Q: The target is a flavin reductase family protein from Planctomycetota, and the sequence may be one domain of it. Target: MPLSSERDAVAAALGRIPSGAGILTAAHAGRRTGMLASWFQQASFDPPVITVAVRRGRPVQSLIEASSAFVLNVAAESCSTAWFKHFGRGFSPDEDAFAGWTVDNTEFGPALSEGASSLGCRVCGRLETGDHVVFAGQVTAALGDSARAPYIHIRRNGLSY
The binder is a 90-residue minibinder. Starting binder: GETPEEVYEEFMREIEGSTDELSQLYRAAMEMAMELLEETDDFFENMLSRDNLSPEERERVLRDREEYREIMLERMLEIREDYLEARRAQ

Predicted structure:
């Protein structure tokens, strides 16, 4: 069993990795859902690829696996607390996570227009990392608004939520 | 009233040691709710830590956080109630 101070040092160091925030969305067979996410980053220029980590067992995981697609909706400062409040609550598999929301139902999943950008992705890779699954997605469609400053996040603890 | 953390702790004590399939399902549901609460609350705390947050922006963030926490309290109470109903039907 690792010493408490050793684990605390790892948690503190991991927590210093800055990130954005976004809503990871997916759809398949008439179901659609979304999840608050921050563990994403670019992984390639050509083709353009991003990665996103998904806690194993979240409903969005199965929709991404079944559709081989997802949308990463990057949060803007202006929309962030509304997105956190709604998408941070979690949704059962039978819930419409977008009831009352304006979305574009793209071939990659629901896209939100209020953020800094939306990235429609086709899955091109998958990595098991432990308690998360990482999807690599080739960016196939994109929308952005350079007038909207992206949300910036630094976690309190890198080994817990 | 009760906080989401208190509901979580009370529920986890209630099902401590229970290994049946029903208890495992609802334990997992409550654990997921707590994970979501902690993750999302960290985003609100990140916003509140900013030096340049105007009083109006701070008030809005605090209000949205409070509303979010009420939403999560309601969901955790619902998980507990659904568990108790399902257990009673066994």
């Amino acid at each position: 069993m690792p010493l408490s101070s050793e684990r605390d040092a790892v948690a503190a160091a991991l927590g210093r990795i800055p990130s954005g925030a976004g809503i990871l969305t997916a759809a398949h067979a008439g179901r659609r859902t979304g999840m608050l996410a921050s563990w994403f980053q670019q992984a390639s220029f050509d083709p353009p690829v991003i990665t996103v980590a998904v806690r194993r067992g979240r409903p969005v995981q199965s929709l991404i696996e079944a559709s081989s697609a997802f949308v990463l909706n990057v949060a803007a400062e202006s929309c962030s607390t509304a997105w956190f409040k709604h998408f941070g609550r979690g949704f059962s598999p039978d819930e419409d996570a977008f009831a009352g929301w304006t979305v574009d139902n793209t071939e990659f999943g629901p896209a939100l227009s209020e953020g800094a950008s939306s990235l429609g992705c086709r899955v091109c890779g998958r990595l098991e990392t432990g308690d998360h699954v990482v999807f690599a997605g080739q960016v196939t469609a994109a929308l952005g608004d350079s007038a909207r400053a992206p949300y910036i996040h630094i976690r309190r603890n890198g080994l817990s939520y | 009233g009760e906080t989401p953390e208190e509901v979580y702790e009370e529920f986890m004590r209630e099902i401590e040691g229970s290994t049946d399939e029903l208890s495992q399902l609802y334990r997992a549901a409550m654990e997921m709710a707590m994970e979501l609460l902690e993750e999302t609350d960290d985003f609100f705390e990140n916003m509140l830590s900013r030096d340049n947050l105007s009083p109006e922006e701070r008030e809005r963030v605090l209000r949205d956080r409070e509303e979010y926490r009420e939403i999560m309290l309601e969901r955790m109470l619902e998980i507990r109630e659904d568990y108790l109903e399902a257990r009673r039907a066994q």
Where do the two meet?

A: Mostly along the binder's helix 2, with helix 3 beside it. In the starting model, the binder's F43 sits among the target's A21, L36, S38, F84, Y151 and H153, with M47 next to it on T81, F84 and Y151. Around this largely nonpolar centre the target is rich in positive charge: the binder's E35 pairs with R55 and R58, D42 with R156, and D64 and E67 on helix 3 with K85. Everything here, structures and outcomes alike, is computed; no assay has tested whether any of these designs binds.

Q: Take the starting design as the incumbent. Imagine a variant that differs only by L36V, F43Y and R50K around helix 2, and Y68R on helix 3. How would its affinity compare?

A: Much lower, by prediction, so the incumbent stays. It has L36 on the target's R58, F43 in the central pocket, R50 paired with E77, and Y68 against K85 and G88. The variant's own placement is too uncertain to read new contacts. Y68R brings a positive charge towards K85, which may contribute, but four swaps arrive together and none can be singled out.

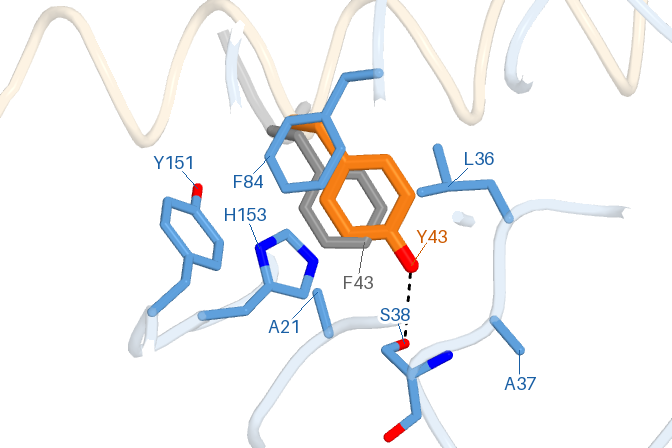
Close-up of F43Y, with the old side chain in gray, the new one in orange and the target's A21, L36, A37, S38, F84, Y151 and H153 in blue. Each close-up shows one of several predicted models, with close polar atoms joined by dashes; the text goes by what most predictions agree on, which may be fewer bonds.

Q: Suppose only F43Y and R60K were present. Would this be a poorer binder than the incumbent?

A: No, about as good as before, by prediction, and the incumbent is kept. Y43 touches the same six target residues as F43. It gains a hydrogen bond to S38, while the one from F43's backbone to Y151 is no longer seen. At position 60 on helix 3, arginine and lysine alike only graze T81. Tyrosine keeps the aromatic ring, which probably explains why so little changes.

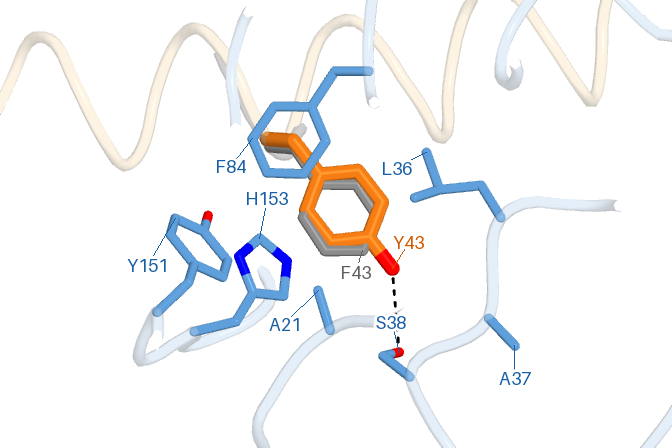
Close-up of F43Y, with the target's A21, L36, A37, S38, F84, Y151 and H153.

Q: Do A28N, L36D, F43I and N46E, all on helix 2, hurt or help?

A: They help, by prediction, and this variant becomes the incumbent, carrying all four swaps. D36 now forms a salt bridge with the target's R58, where L36 only rested against it. I43 keeps L36, F84, Y151 and H153 but gives up A21 and S38. E46 loses N46's hydrogen bonds to Y151 and the backbone of I152, and residue 28 touches nothing steadily. The new negative charge facing R58 is a likely contributor, though the swaps are not separated.

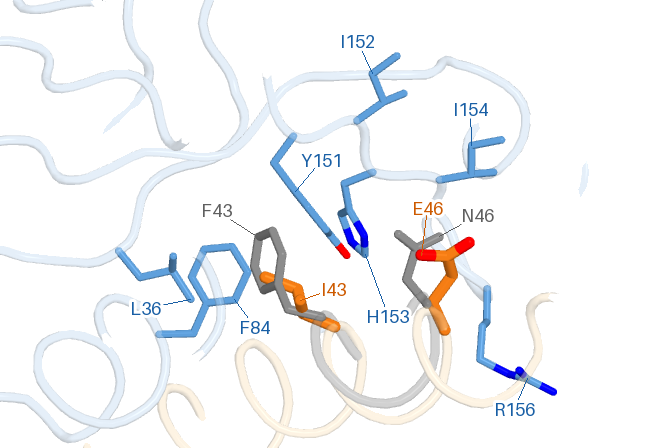
Close-up of F43I and N46E, with the target's L36, F84, Y151, I152, H153, I154 and R156.

Q: Imagine the incumbent with S23T, E39N, R50K and E56A. How would its affinity compare?

A: Roughly unchanged, by prediction, so the incumbent stays. Positions 23 and 56 have no steady contact before or after. N39 keeps Y161 but loses the target's L36, and K50 gives up most of R50's contact with Y151 and I152. Meanwhile the unchanged E46 gains hydrogen bonds to H153 and the backbone of I154. Those gains may offset the losses.

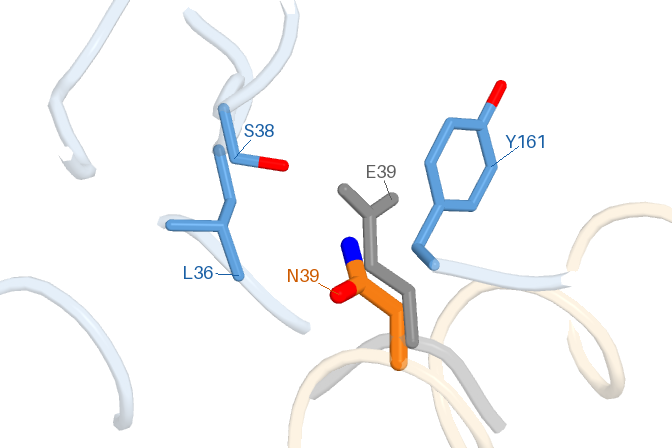
Close-up of E39N, with the target's L36, S38 and Y161.

Q: Suppose E35P on helix 2 and D64R on helix 3 were present. Would the binder become a poorer one?

A: Yes, far poorer, by prediction; the incumbent is unchanged. E35 pairs with R55 and R58 and rests on Y161, while D64 pairs with K85 and hydrogen-bonds to T81. No reliable arrangement emerges for the variant. Both swaps remove a negative charge that meets positive target residues, a plausible reason for the fall, but their shares are unknown.

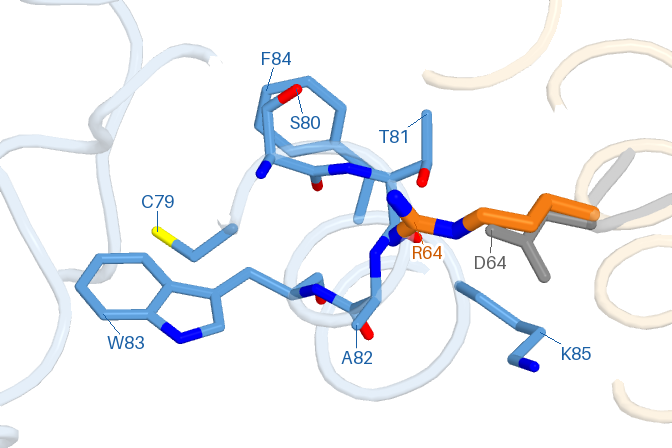
Close-up of D64R, laid onto the earlier design's pose, with the target's C79, S80, T81, A82, W83, F84 and K85.

Q: Do E39L and M47F, both on helix 2, hurt or help the incumbent?

A: They help, by prediction, and the variant is the new incumbent, adding L39 and F47 to the four earlier swaps. E39 touches the target's L36 and Y161; L39 leaves Y161 and instead covers L36, A37, S38 and H153. F47 meets the same T81, F84 and Y151 as M47 did. N28 also gains hydrogen bonds to R55 and the backbone of R56. A nonpolar side chain probably suits L36 and A37 better than a charged one, though the pair is untested separately.

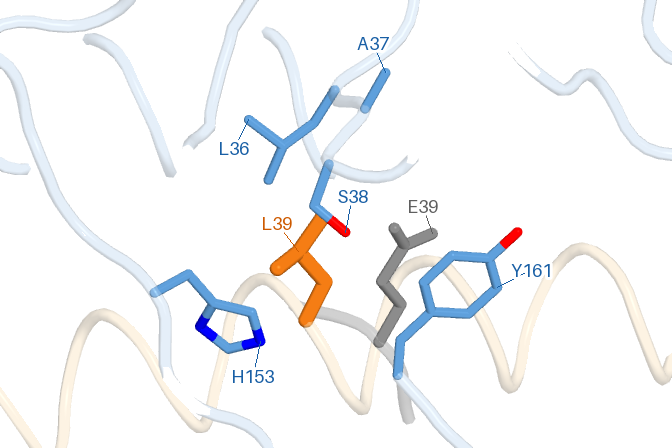
Close-up of E39L, with the target's L36, A37, S38, H153 and Y161.

Q: Imagine the incumbent with E35R, D36P, I43P and R60Q. How would its affinity compare?

A: Much lower, by prediction, and the incumbent holds. It has E35 paired with R55 and R58, D36 with R58, and I43 against L36, F84 and Y151; R60 hardly matters to the contacts. The variant's position on the target cannot be trusted. E35R would set positive charge against positive charge, a likely part of the problem, but not a proven sole cause.

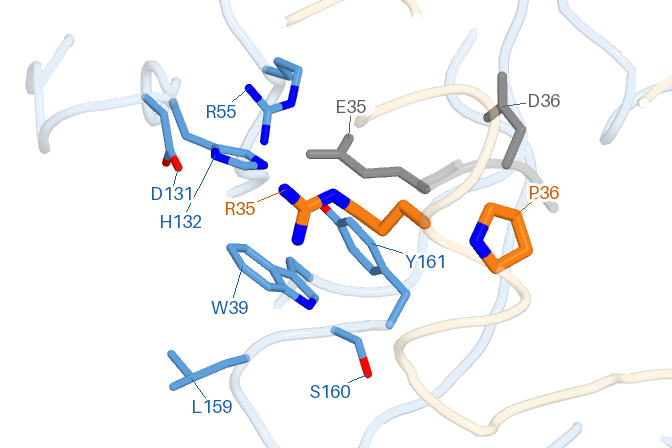
Close-up of E35R and D36P, laid onto the earlier design's pose, with the target's W39, R55, D131, H132, L159, S160 and Y161.

Q: Suppose E9R on helix 1 and L37F on helix 2 were present. Would the binder become a poorer one?

A: No, about as good as before, by prediction, so the incumbent stays. Neither position has a steady target contact with either residue, which fits the small effect. Elsewhere, T40 gains a hydrogen bond to the backbone of G88, and N28 loses its bond to the backbone of R56.

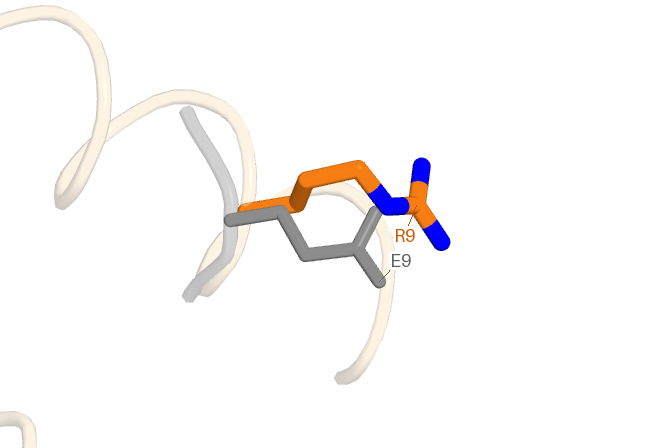
Close-up of E9R, with no target residue close enough to be drawn.

Q: Do M32Y, L39Y, F44M and E46Q, all on helix 2, hurt or help?

A: They hurt, by prediction, and the incumbent is kept. Y39 holds every contact of L39 and adds Y161 and hydrogen bonds to S38 and A37, so its own contacts do not explain the drop. M44 keeps T81 and K85 and adds F84. Y32 loses G57, Q46 loses Y151, and N28's bonds to R55 and R56 disappear. Those losses may outweigh the gains, but the swaps cannot be ranked.

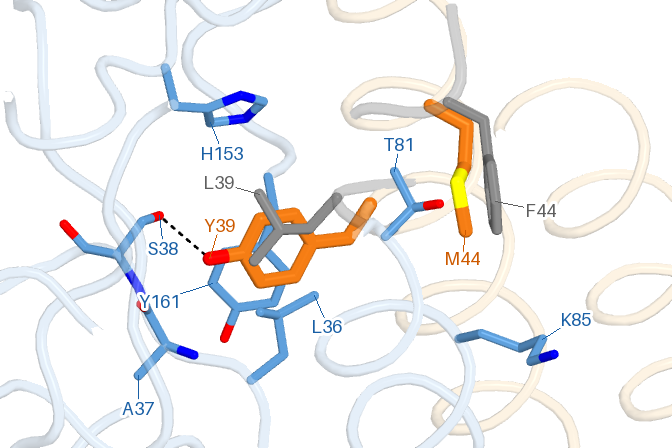
Close-up of L39Y and F44M, with the target's L36, A37, S38, T81, K85, H153 and Y161.

Q: Imagine the incumbent with D36Q, T40Q, F44Y and E46L. How would its affinity compare?

A: Much lower, by prediction; the incumbent remains. There, D36 pairs with R58, T40 sits on G88, F44 covers T81 and K85, and E46 hydrogen-bonds to Y151. The variant's binding mode is unresolved. Glutamine has no charge to offer R58, which may matter, but the other three swaps could matter as much.

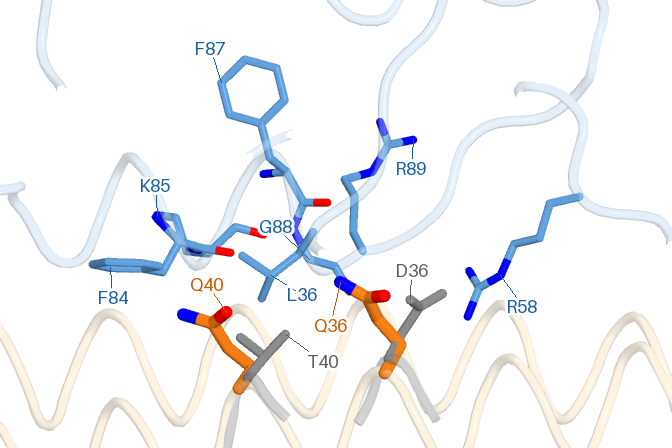
Close-up of D36Q and T40Q, laid onto the earlier design's pose, with the target's L36, R58, F84, K85, F87, G88 and R89.

Q: Suppose E31I, M32A and D36E on helix 2, and V61D on helix 3, were present. Would the binder become a poorer one?

A: Yes, a poorer one, by prediction, and the incumbent stands. E36 keeps the salt bridge with R58, and D61 even gains a hydrogen bond to T81. The losses lie elsewhere: I31 only skims R55, while A32 gives up R55, G57 and the bond from M32's backbone to R58. Alanine is much smaller than methionine, a reasonable partial explanation. N28's hydrogen bonds vanish too.

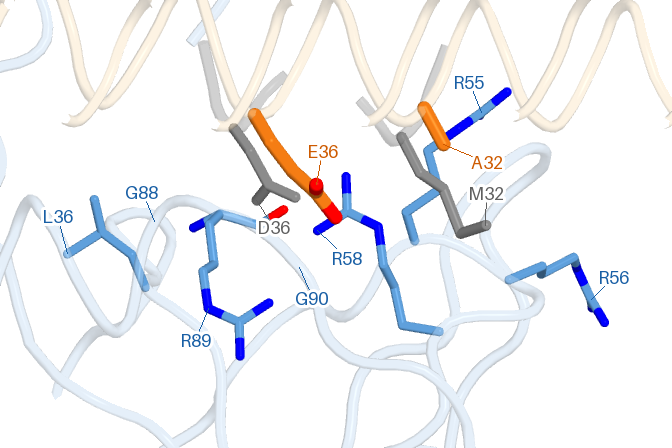
Close-up of D36E and M32A, with the target's L36, R55, R56, R58, G88, R89 and G90.

Q: Do L39Y on helix 2 and V61S on helix 3 hurt or help?

A: They hurt, by prediction, so the incumbent is retained. Y39 gains Y161 and hydrogen bonds to S38 but loses H153. S61, smaller than valine, has only slight contact with T81, and N28 again loses both its bonds. This is a second lower-ranked variant with L39Y, which raises suspicion of tyrosine here; its companions keep that from being proof.

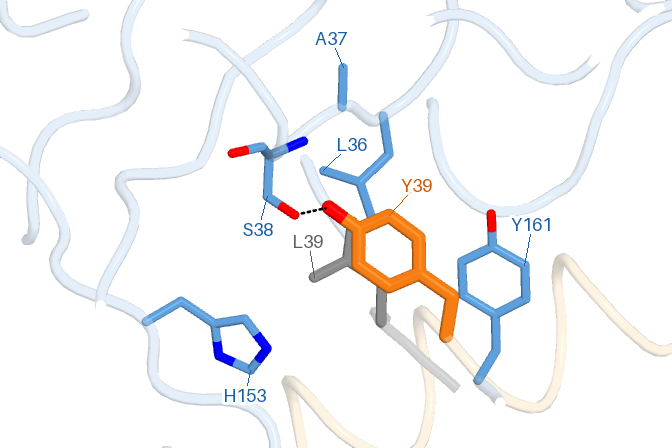
Close-up of L39Y, with the target's L36, A37, S38, H153 and Y161.

Q: Imagine the incumbent with E31L on helix 2 and R75K on helix 3. How would its affinity compare?

A: Roughly unchanged, by prediction, and the incumbent stays. L31 still rests on R55, as E31 does. K75 keeps R75's hydrogen bond to the backbone of R89, and stays positively charged. With both main contacts preserved, a small effect is unsurprising.

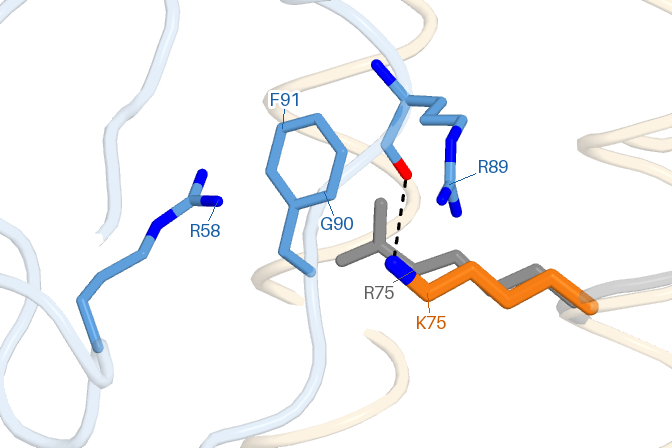
Close-up of R75K, with the target's R58, R89, G90 and F91.

Q: Suppose D36N, E46W, R50V and, on helix 3, M72N were present. Would the binder become a poorer one?

A: Yes, far poorer, by prediction; the incumbent is unchanged. N36 still hydrogen-bonds to R58 but has no charge for a salt bridge. W46 covers E77 and Y151 without E46's hydrogen bond, V50 loses R50's bond to the backbone of E77, and N72 drops away from R89. The lost polar and charged contacts probably contribute, in unknown proportion.

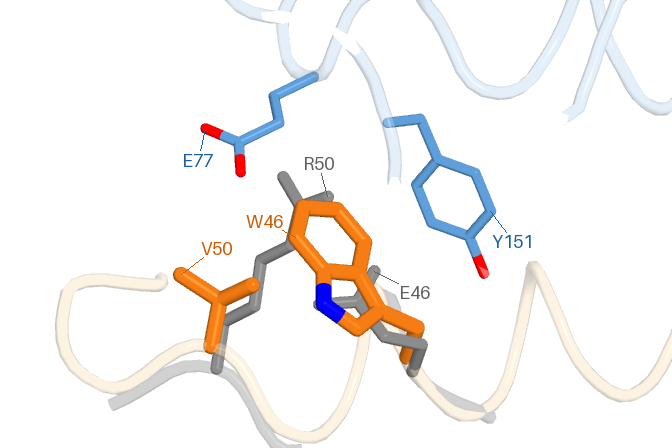
Close-up of E46W and R50V, with the target's E77 and Y151.

Q: Do E38Q and F47S on helix 2, with I71L and R75I on helix 3, hurt or help?

A: They hurt badly, by prediction, and the incumbent is kept. F47 fills space against T81, F84 and Y151, whereas S47 scarcely reaches them. Q38 loses S160 and the hydrogen bond to Y161's backbone. L71 still rests on R89; I75 does too, but without R75's hydrogen bond. Serine is small and polar, so F47S is a strong suspect, not an isolated cause.

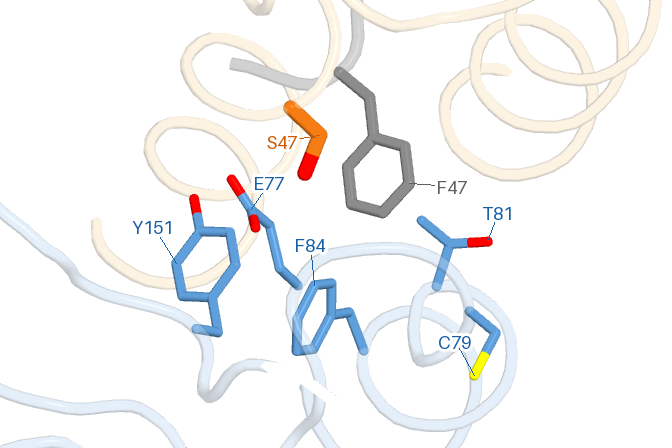
Close-up of F47S, with the target's E77, C79, T81, F84 and Y151.

Q: Imagine the incumbent with L39N, D41N, E46K and R75K. How would its affinity compare?

A: Much lower, by prediction, so the incumbent remains. N39 abandons L36, A37, S38 and H153 for Y161 alone. K46 trades Y151 for I154, D41 has no steady contact either way, and K75 keeps its bond to R89. Polar asparagine is probably a poor substitute for leucine on this patch, though E46K may share the blame.

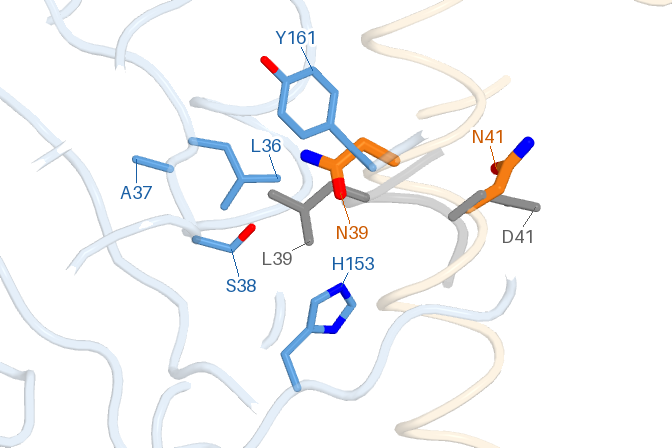
Close-up of L39N and D41N, with the target's L36, A37, S38, H153 and Y161.

Q: Suppose E46D and F47L on helix 2, and D64L and Y68F on helix 3, were present. Would the binder become a poorer one?

A: Yes, a poorer one, by prediction, and the incumbent holds. L64 keeps T81 but loses the salt bridge with K85. F68 retains its packing without Y68's hydrogen bond to the backbone of G88. L47 loses T81, while D46 still bonds to Y151. Losing the negative charge opposite K85 is a likely factor among several.

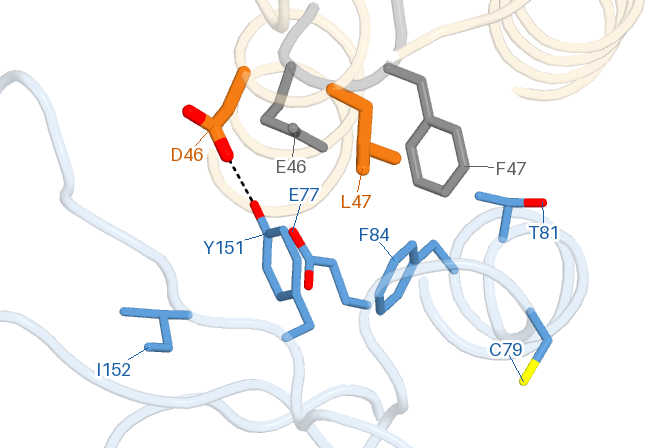
Close-up of F47L and E46D, with the target's E77, C79, T81, F84, Y151 and I152.

Q: Which design is best overall?

A: The incumbent carrying A28N, L36D, E39L, F43I, N46E and M47F, predicted to bind better than the start. Final binder: GETPEEVYEEFMREIEGSTDELSQLYRNAMEMAMEDLELTDDIFEEFLSRDNLSPEERERVLRDREEYREIMLERMLEIREDYLEARRAQ

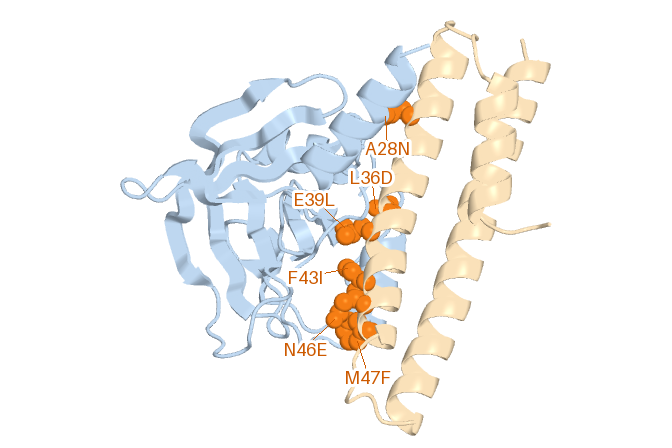
The whole final complex, with the target in pale blue, the binder in pale orange and the side chains that differ from the start as orange spheres.

Q: What does this target want from a binder, then?

A: The predictions favor a helix with a nonpolar face and acidic edges. At the centre, position 47 favors a large nonpolar side chain against T81, F84 and Y151: phenylalanine appears in the best design, while variants with leucine or serine rank lower. Position 43 accepts isoleucine, and tyrosine costs little in the simpler of its two trials. Position 39 favors leucine on L36 and A37; variants replacing it with tyrosine or asparagine fall.

Around that centre, the target's arginines and lysine call for negative charge: E35 and D36 towards R55 and R58, D64 towards K85. Every variant that removes one of these charges ranks lower, always alongside other swaps. Keeping the charge is not enough by itself, since the variant with D36E also falls. E46 looks worth keeping, as all five replacements sit in lower-ranked variants, but none is tested alone. M32 and Y68 deserve similar caution.

Avoid positive charge facing R55, R58 or K85, proline within helix 2, and small or polar residues at position 47. There is more freedom at positions 9 and 37, which lie off the interface, and at 31 and 75 when the contacts with R55 and R89 survive. Because most swaps come in groups, these are leanings to test one at a time, not settled rules.